# Fitting a small helical binder to pyridoxine/pyridoxamine 5'-phosphate oxidase

How does a small protein grip a surface where acidic and basic side chains lie among aromatic rings and exposed backbone? Covering a polar group costs it contact with water, so a binder must offer something in return. That is the problem this site on pyridoxine/pyridoxamine 5'-phosphate oxidase poses for a 72-residue minibinder.

Target sequence: MRASYRSAGLAEEELAPGPYEQFDRWFKQAAESGLYEPNAMVVSTADADGRPSSRTVLLKHYDERGFVFYTNYGSRKGRELAANPYISLLFPWHPLARQVIVRGTAERTGRDETAAYFRTRPHGSQLGAWASDQSAVVGTRAELDRRYAELTARYPEGEQVPAPPEWGGFRVIAEAVEFWQGRENRLHDRLRYVLADGEWAVERLCP

Starting binder: MTAVERLKKAEKETKNPYLFLNLLMRMLRVLKKMRAQGKIGDEDYKEAERMMERQQKRMRRYDEKHPSPYDD

Structure prediction before any mutation:
Amino acid sequence: MRASYRSAGLAEEELAPGPYEQFDRWFKQAAESGLYEPNAMVVSTADADGRPSSRTVLLKHYDERGFVFYTNYGSRKGRELAANPYISLLFPWHPLARQVIVRGTAERTGRDETAAYFRTRPHGSQLGAWASDQSAVVGTRAELDRRYAELTARYPEGEQVPAPPEWGGFRVIAEAVEFWQGRENRLHDRLRYVLADGEWAVERLCP
Amino acid sequence: MTAVERLKKAEKETKNPYLFLNLLMRMLRVLKKMRAQGKIGDEDYKEAERMMERQQKRMRRYDEKHPSPYDD
Repeated sequence: MRASYRSAGLAEEELAPGPYEQFDRWFKQAAESGLYEPNAMVVSTADADGRPSSRTVLLKHYDERGFVFYTNYGSRKGRELAANPYISLLFPWHPLARQVIVRGTAERTGRDETAAYFRTRPHGSQLGAWASDQSAVVGTRAELDRRYAELTARYPEGEQVPAPPEWGGFRVIAEAVEFWQGRENRLHDRLRYVLADGEWAVERLCP
Repeated sequence: MTAVERLKKAEKETKNPYLFLNLLMRMLRVLKKMRAQGKIGDEDYKEAERMMERQQKRMRRYDEKHPSPYDD
């Protein structure tokens, strides 16, 4: 294990002015470290009554406007976000002894942005999005294979496939972002950006 | 160095396609506004759009090489 992050820790004076620049630094480090799927994050949502659910989703884009992922809007996470926009993202970068925790609200991305991203998807994934967009009646594998074959005939490789209406993005607008750096003596660094009155303030949390 | 020239340099230097996609999407928003304001010409904007087309191909190749069970 490289000792560079655990030995060095994380100090307030070294933080970027805002959480998106700080996330960009850590994400680049995770990607360059060879960490498996650094863009994988646990997404936590809740229903209208506050009952939570979680699953792993891939981060696809981030900037000062928020963190973006794509999904079927009819999925459990999609239905929960329609009823309750509060969301948490957890990036579990365990090999680096790091975590990033984003809390905020989610809104749907526009259809132009969704289409631009959908065009980056492999052709098979594009057809898979259509095959799974249909209402799930108790289906067989054979029925899914048949639907996929029909889509392959309709959209041969090289032909542009439109994004399904129920496939699209969510943008998570951060209200708090915590950067967690593990240390060998269990006095871990936990630094949190909190949005207050339009500006980011930094707080150190107990380990 | 112009915004487009910076993007061309970043395209060459950035190995991870998610990192360059992030930068390119942010810059296309800015360049679209600047073009509408007359602050850059049509050819510079067209070059940025060509970069997006190249980036789409890069993302497809990357995703094919790195399949994920979590990808929706």

All structures and outcomes here are computed, with nothing measured in a lab. Each step makes two substitutions in the incumbent, the best design so far, and is judged against it.

## The second helix and its partners in the third helix and tail

Do N22D and Q56E push predicted affinity up or down? Down, and the starting design stays. Binder Asn22, on the second helix, hydrogen-bonds to target His61 and the backbone of Tyr62, while binder Gln56, on the third, rests against target Thr120. The variant has no reliable placement. Both amides become acids, which may remove useful hydrogen-bond donors.

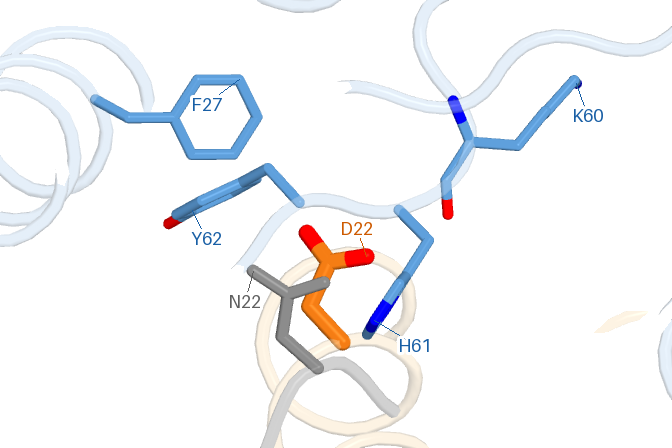
N22D near target Phe27, Lys60, His61 and Tyr62, with the old side chain gray, the new one orange and target residues blue. Here and below, any dashes link polar atoms that lie close in one sampled model; the discussion ignores those that don't recur across predictions.

Could N22F with Y70R boost predicted binding? No, it likely reduces it. A ring replaces the amide of binder Asn22, and a charge replaces binder Tyr70, a tail residue lying against target Thr56 and Leu58. Either could be a mismatch, but the new contacts are uncertain.

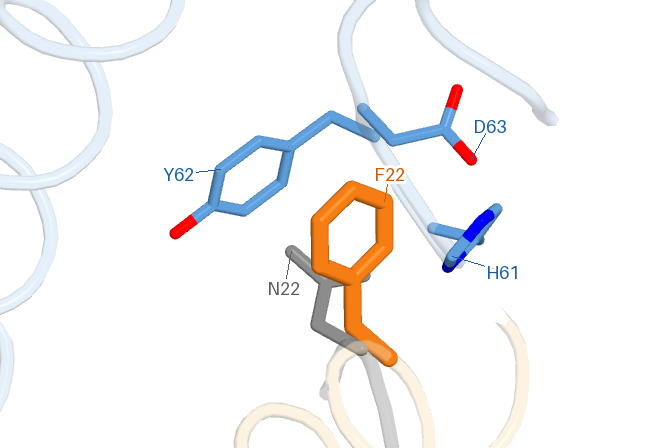
N22F overlaid on the earlier pose, beside target His61, Tyr62 and Asp63.

What happens when M59I and P69A are introduced? Predicted binding increases, and this variant becomes the incumbent. Both old residues only graze the target. Now binder Ile59, on the third helix, meets target Pro122, and the backbone of binder Ala69 hydrogen-bonds to target Tyr36 and Glu37. Removing proline frees a backbone NH and may let the tail settle, though the credit cannot be divided.

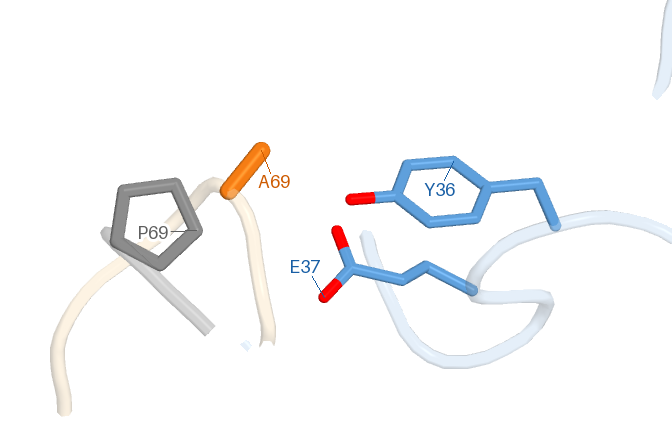
P69A beside target Tyr36 and Glu37.

How do N22D and I59V affect the modelled bound state? It is greatly destabilised. In the incumbent, binder Asn22 bonds to the backbone of target Tyr62, and binder Ile59 touches target Pro122. The variant cannot be placed with confidence, so a lost donor and reduced packing are only possible causes.

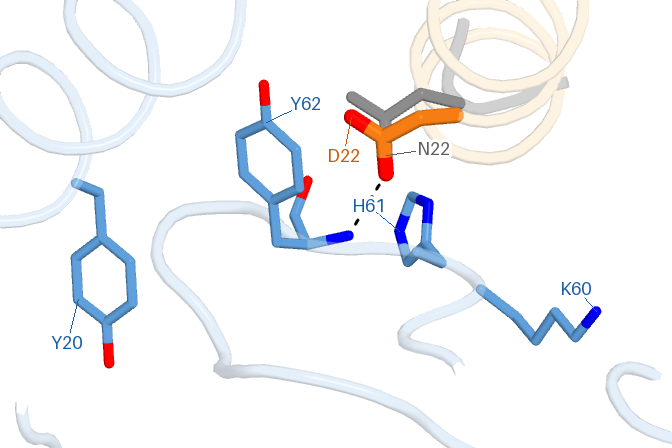
N22D with target Tyr20, Lys60, His61 and Tyr62.

## Around target His61 and the nearby helix

Are M25Y and K33E favourable for predicted binding? Yes, strongly, and both are carried forward. Binder Met25, on the second helix, lies against target His61, Ala116 and Tyr117. Its replacement contacts target His61 and Glu113 and hydrogen-bonds to target Tyr70. The binder also shifts, bringing its Tyr18 against target Phe27 and Glu37. Binder position 33 makes no lasting contact either way, so the tyrosine, offering both a ring and a hydroxyl, is the likelier cause.

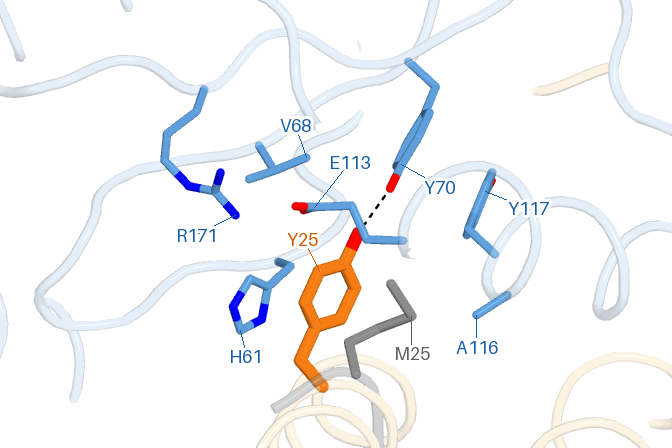
M25Y among target His61, Tyr70, Glu113, Ala116 and Tyr117.

Does the variant with N22D and D71E lose predicted affinity? Yes, a great deal. Binder Asn22 hydrogen-bonds to target His61 and the Tyr62 backbone, whereas aspartate hardly reaches either. In the tail, binder Glu71 gains salt bridges to target Lys60 and Arg121, but these apparently cannot compensate.

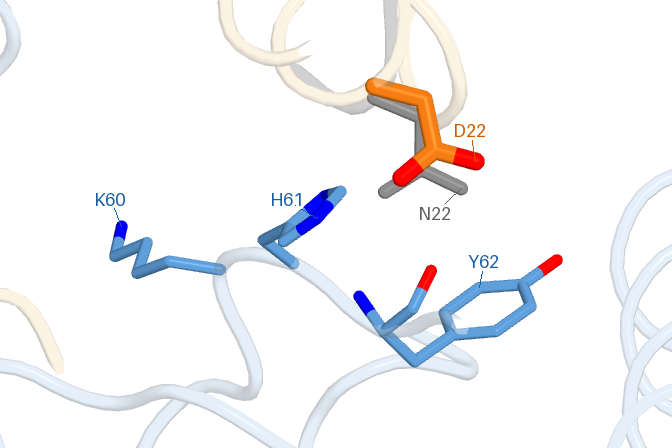
N22D beside target Lys60, His61 and Tyr62.

Which way do L28P and D71N move computed affinity? Sharply down. Binder Leu28 sits against target Glu113 and Ala116, while binder Asp71 has no stable partner. No dependable complex emerges, plausibly because proline breaks the backbone hydrogen bonding of the second helix.

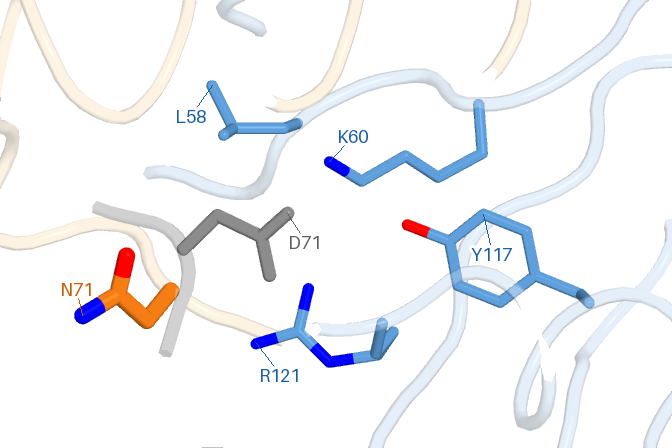
D71N near target Leu58, Lys60, Tyr117 and Arg121.

Might N22D with Y25M strengthen modelled binding? No, it is expected to be far weaker. The pair removes the binder amide that bonds to target His61 and Tyr62, along with the hydroxyl that reaches target Tyr70. Losing neighbouring anchors may be why the variant finds no clear position.

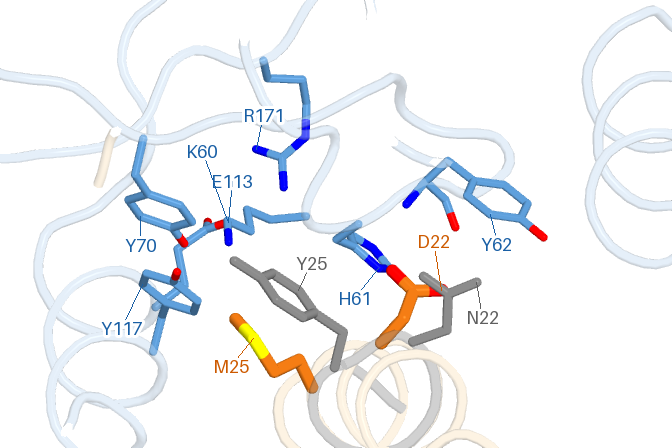
Y25M and N22D overlaid on the earlier pose, with target His61, Tyr62, Tyr70 and Glu113.

What becomes of binding with N16Y and N22D? It is predicted to fall steeply. Binder Asn16, in a loop, only brushes target Ala31 and Glu32, and the variant's contacts are unresolved. The recurring loss of binder Asn22 and its hydrogen bonds is the natural suspect, although the bulky tyrosine may contribute.

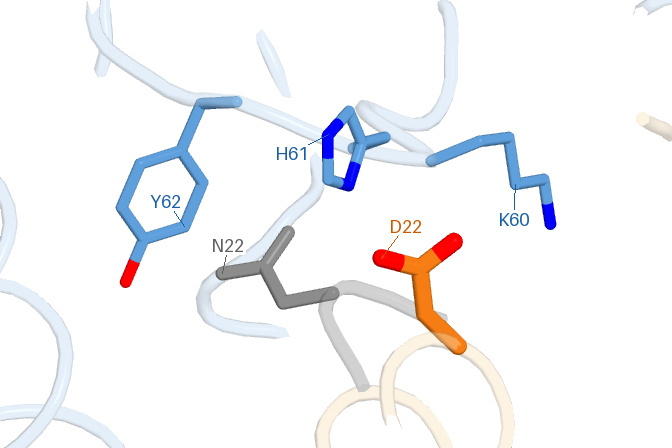
N22D with target Lys60, His61 and Tyr62.

## From target Thr120 across to Leu58

What is the impact of I59H and A69M on the computed complex? It is much less stable. Binder position 59 contacts target Thr120 with either side chain, and binder position 69 gives up only a glancing touch on target Tyr36 and Glu37. The contacts do not explain so large a drop.

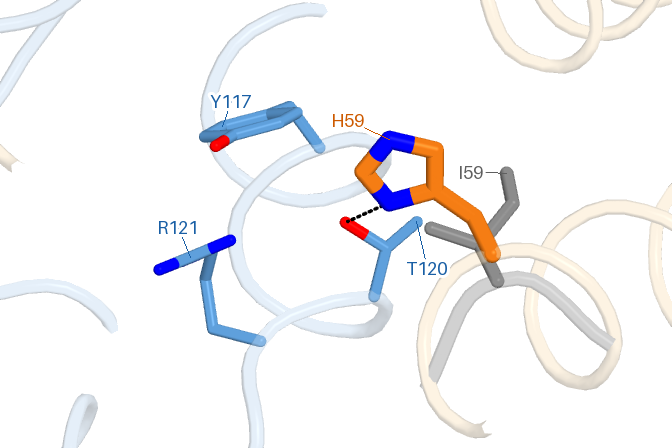
I59H beside target Tyr117, Thr120 and Arg121.

Is Y25M with D71E a favourable change? No, it is predicted to be highly unfavourable. Binder Met25 regains its earlier packing but cannot supply the hydroxyl bond to target Tyr70. The pose moves, binder Tyr18 leaves target Phe27 and Glu37, and binder Glu71 merely skims the strand around target Leu58. This reversal supports the inference that binder Tyr25 helps orient the helix.

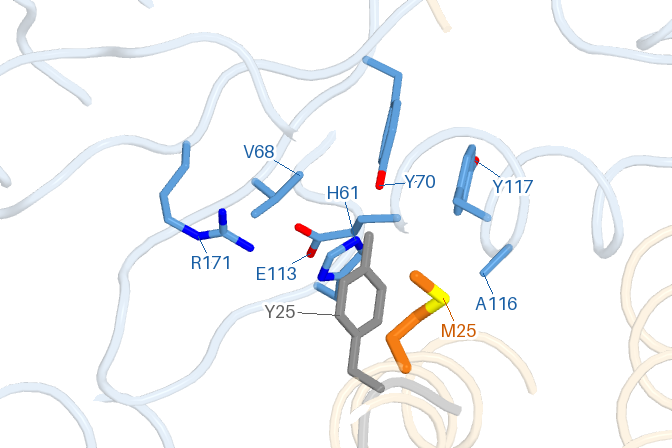
Y25M among target His61, Tyr70, Glu113, Ala116 and Tyr117.

Do R60I and D71M cost predicted affinity? Yes, heavily. Binder Arg60, on the third helix, lies along target Thr120 and Arg121, hydrogen-bonding to the latter's backbone and to target Gln126. An isoleucine side chain cannot make those bonds, and methionine removes a tail charge. With no trustworthy pose, the cause remains open.

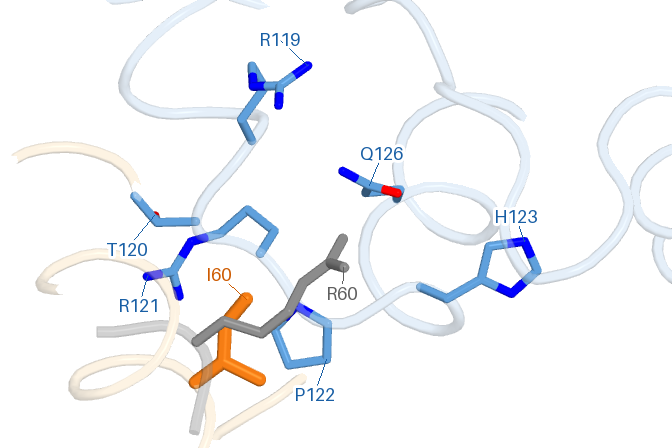
R60I overlaid on the earlier pose, near target Thr120, Arg121, Pro122 and Gln126.

Do F20W and Y70L raise or lower expected affinity? They raise it, giving a new incumbent. Binder Leu70 keeps the old tyrosine's contacts with target Thr56 and Leu58, though not Ala40, suggesting that a smaller nonpolar group suffices. Binder position 20 has no persistent contact before or after. The benefit may be indirect, since binder Tyr25 gains a hydrogen bond to the backbone of target Glu113.

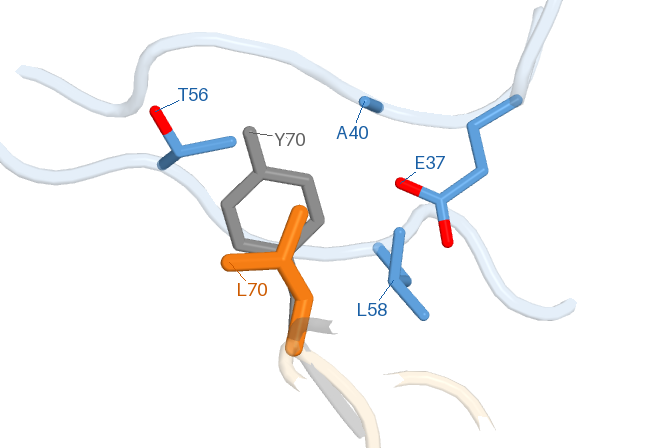
Y70L beside target Glu37, Ala40, Thr56 and Leu58.

## Around target Lys60, Arg119 and Arg121

Could L21E and Q56E improve computed binding? No, they likely weaken it greatly. Binder Leu21 nestles against target Lys60 and Tyr117, whereas Glu21 forms salt bridges with target Lys60 and Arg121. Binder Glu56 pairs with target Arg119 but loses the glutamine's bond to the backbone of target Ala116. The new charge pairs may not repay the lost packing and the cost of shedding water.

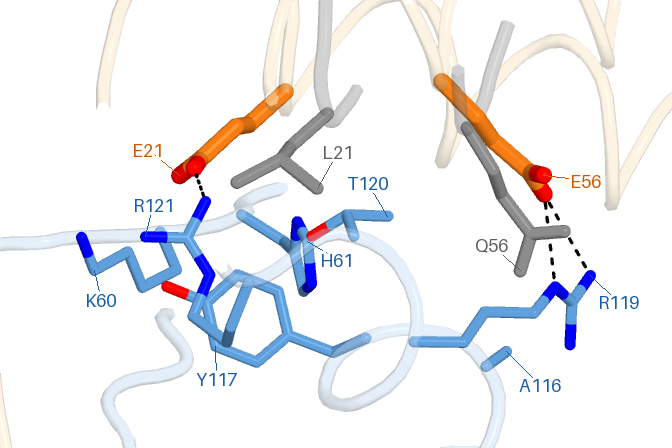
L21E and Q56E with target Lys60, Ala116, Tyr117, Arg119 and Arg121.

What follows from introducing N22F and S68M? Predicted binding decreases sharply, with no convincing placement. Binder Asn22 bonds to the backbone of target Tyr62, and binder Ser68, in the tail, bonds to target Glu37. The larger, nonpolar replacements probably sacrifice both links.

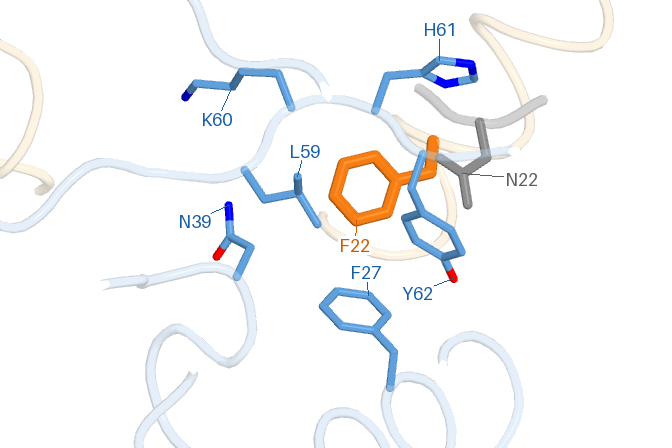
N22F near target Phe27, Asn39, Lys60, His61 and Tyr62.

How does the modelled bound state respond to Q56M and R60K? Its stability is about the same, and the incumbent stays. Both binder positions lose hydrogen bonds to the target backbone but still lie against target Thr120 and its neighbours. Packing by long side chains may matter more here than those particular bonds.

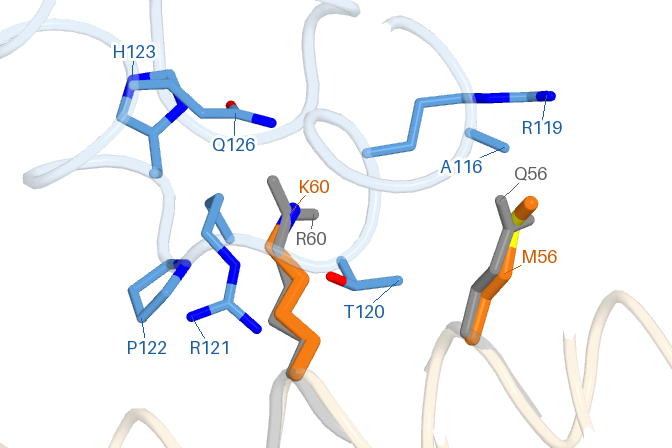
R60K and Q56M beside target Ala116, Arg119, Thr120, Arg121 and Pro122.

## The whole interface

The best design carries F20W, M25Y, K33E, M59I, P69A and Y70L. Its complex is confidently modelled, and it is predicted to bind far better than the start.

Final binder: MTAVERLKKAEKETKNPYLWLNLLYRMLRVLKEMRAQGKIGDEDYKEAERMMERQQKRIRRYDEKHPSALDD

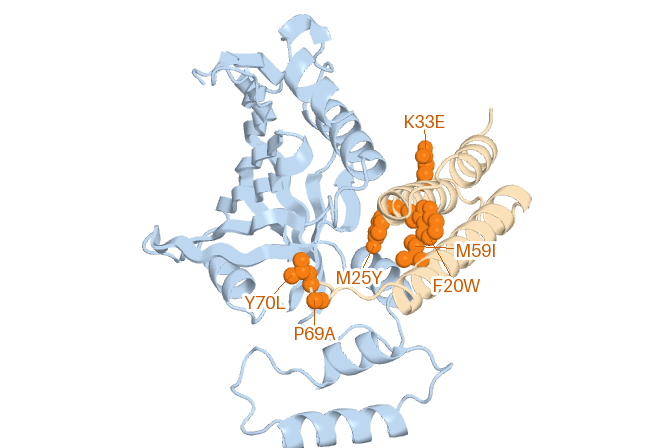
The final complex, with the target pale blue, the binder pale orange and side chains that differ from the start as orange spheres.

On the binder's second helix, the predictions favour a small amide at position 22 for the backbone of target Tyr62, and tyrosine at 25 to cover target His61 and reach target Tyr70. Binder Tyr18, Leu19, Leu21 and Leu28 supply the surrounding packing, while binder Arg29 and Lys32 pair with target acids.

On the third helix, they favour long side chains at binder positions 56 and 60 and isoleucine at 59, all against target Thr120. The preferred tail has Ser68 bonding to target Glu37, alanine at 69, leucine at 70 against target Leu58, and aspartates near target Arg121.

Designs fare worse with aspartate or phenylalanine at binder position 22, a return to methionine at 25, proline at 28, isoleucine at 60, or glutamate at 21 or 56, even where new salt bridges form. Because the substitutions come in pairs, each single-position preference remains an inference.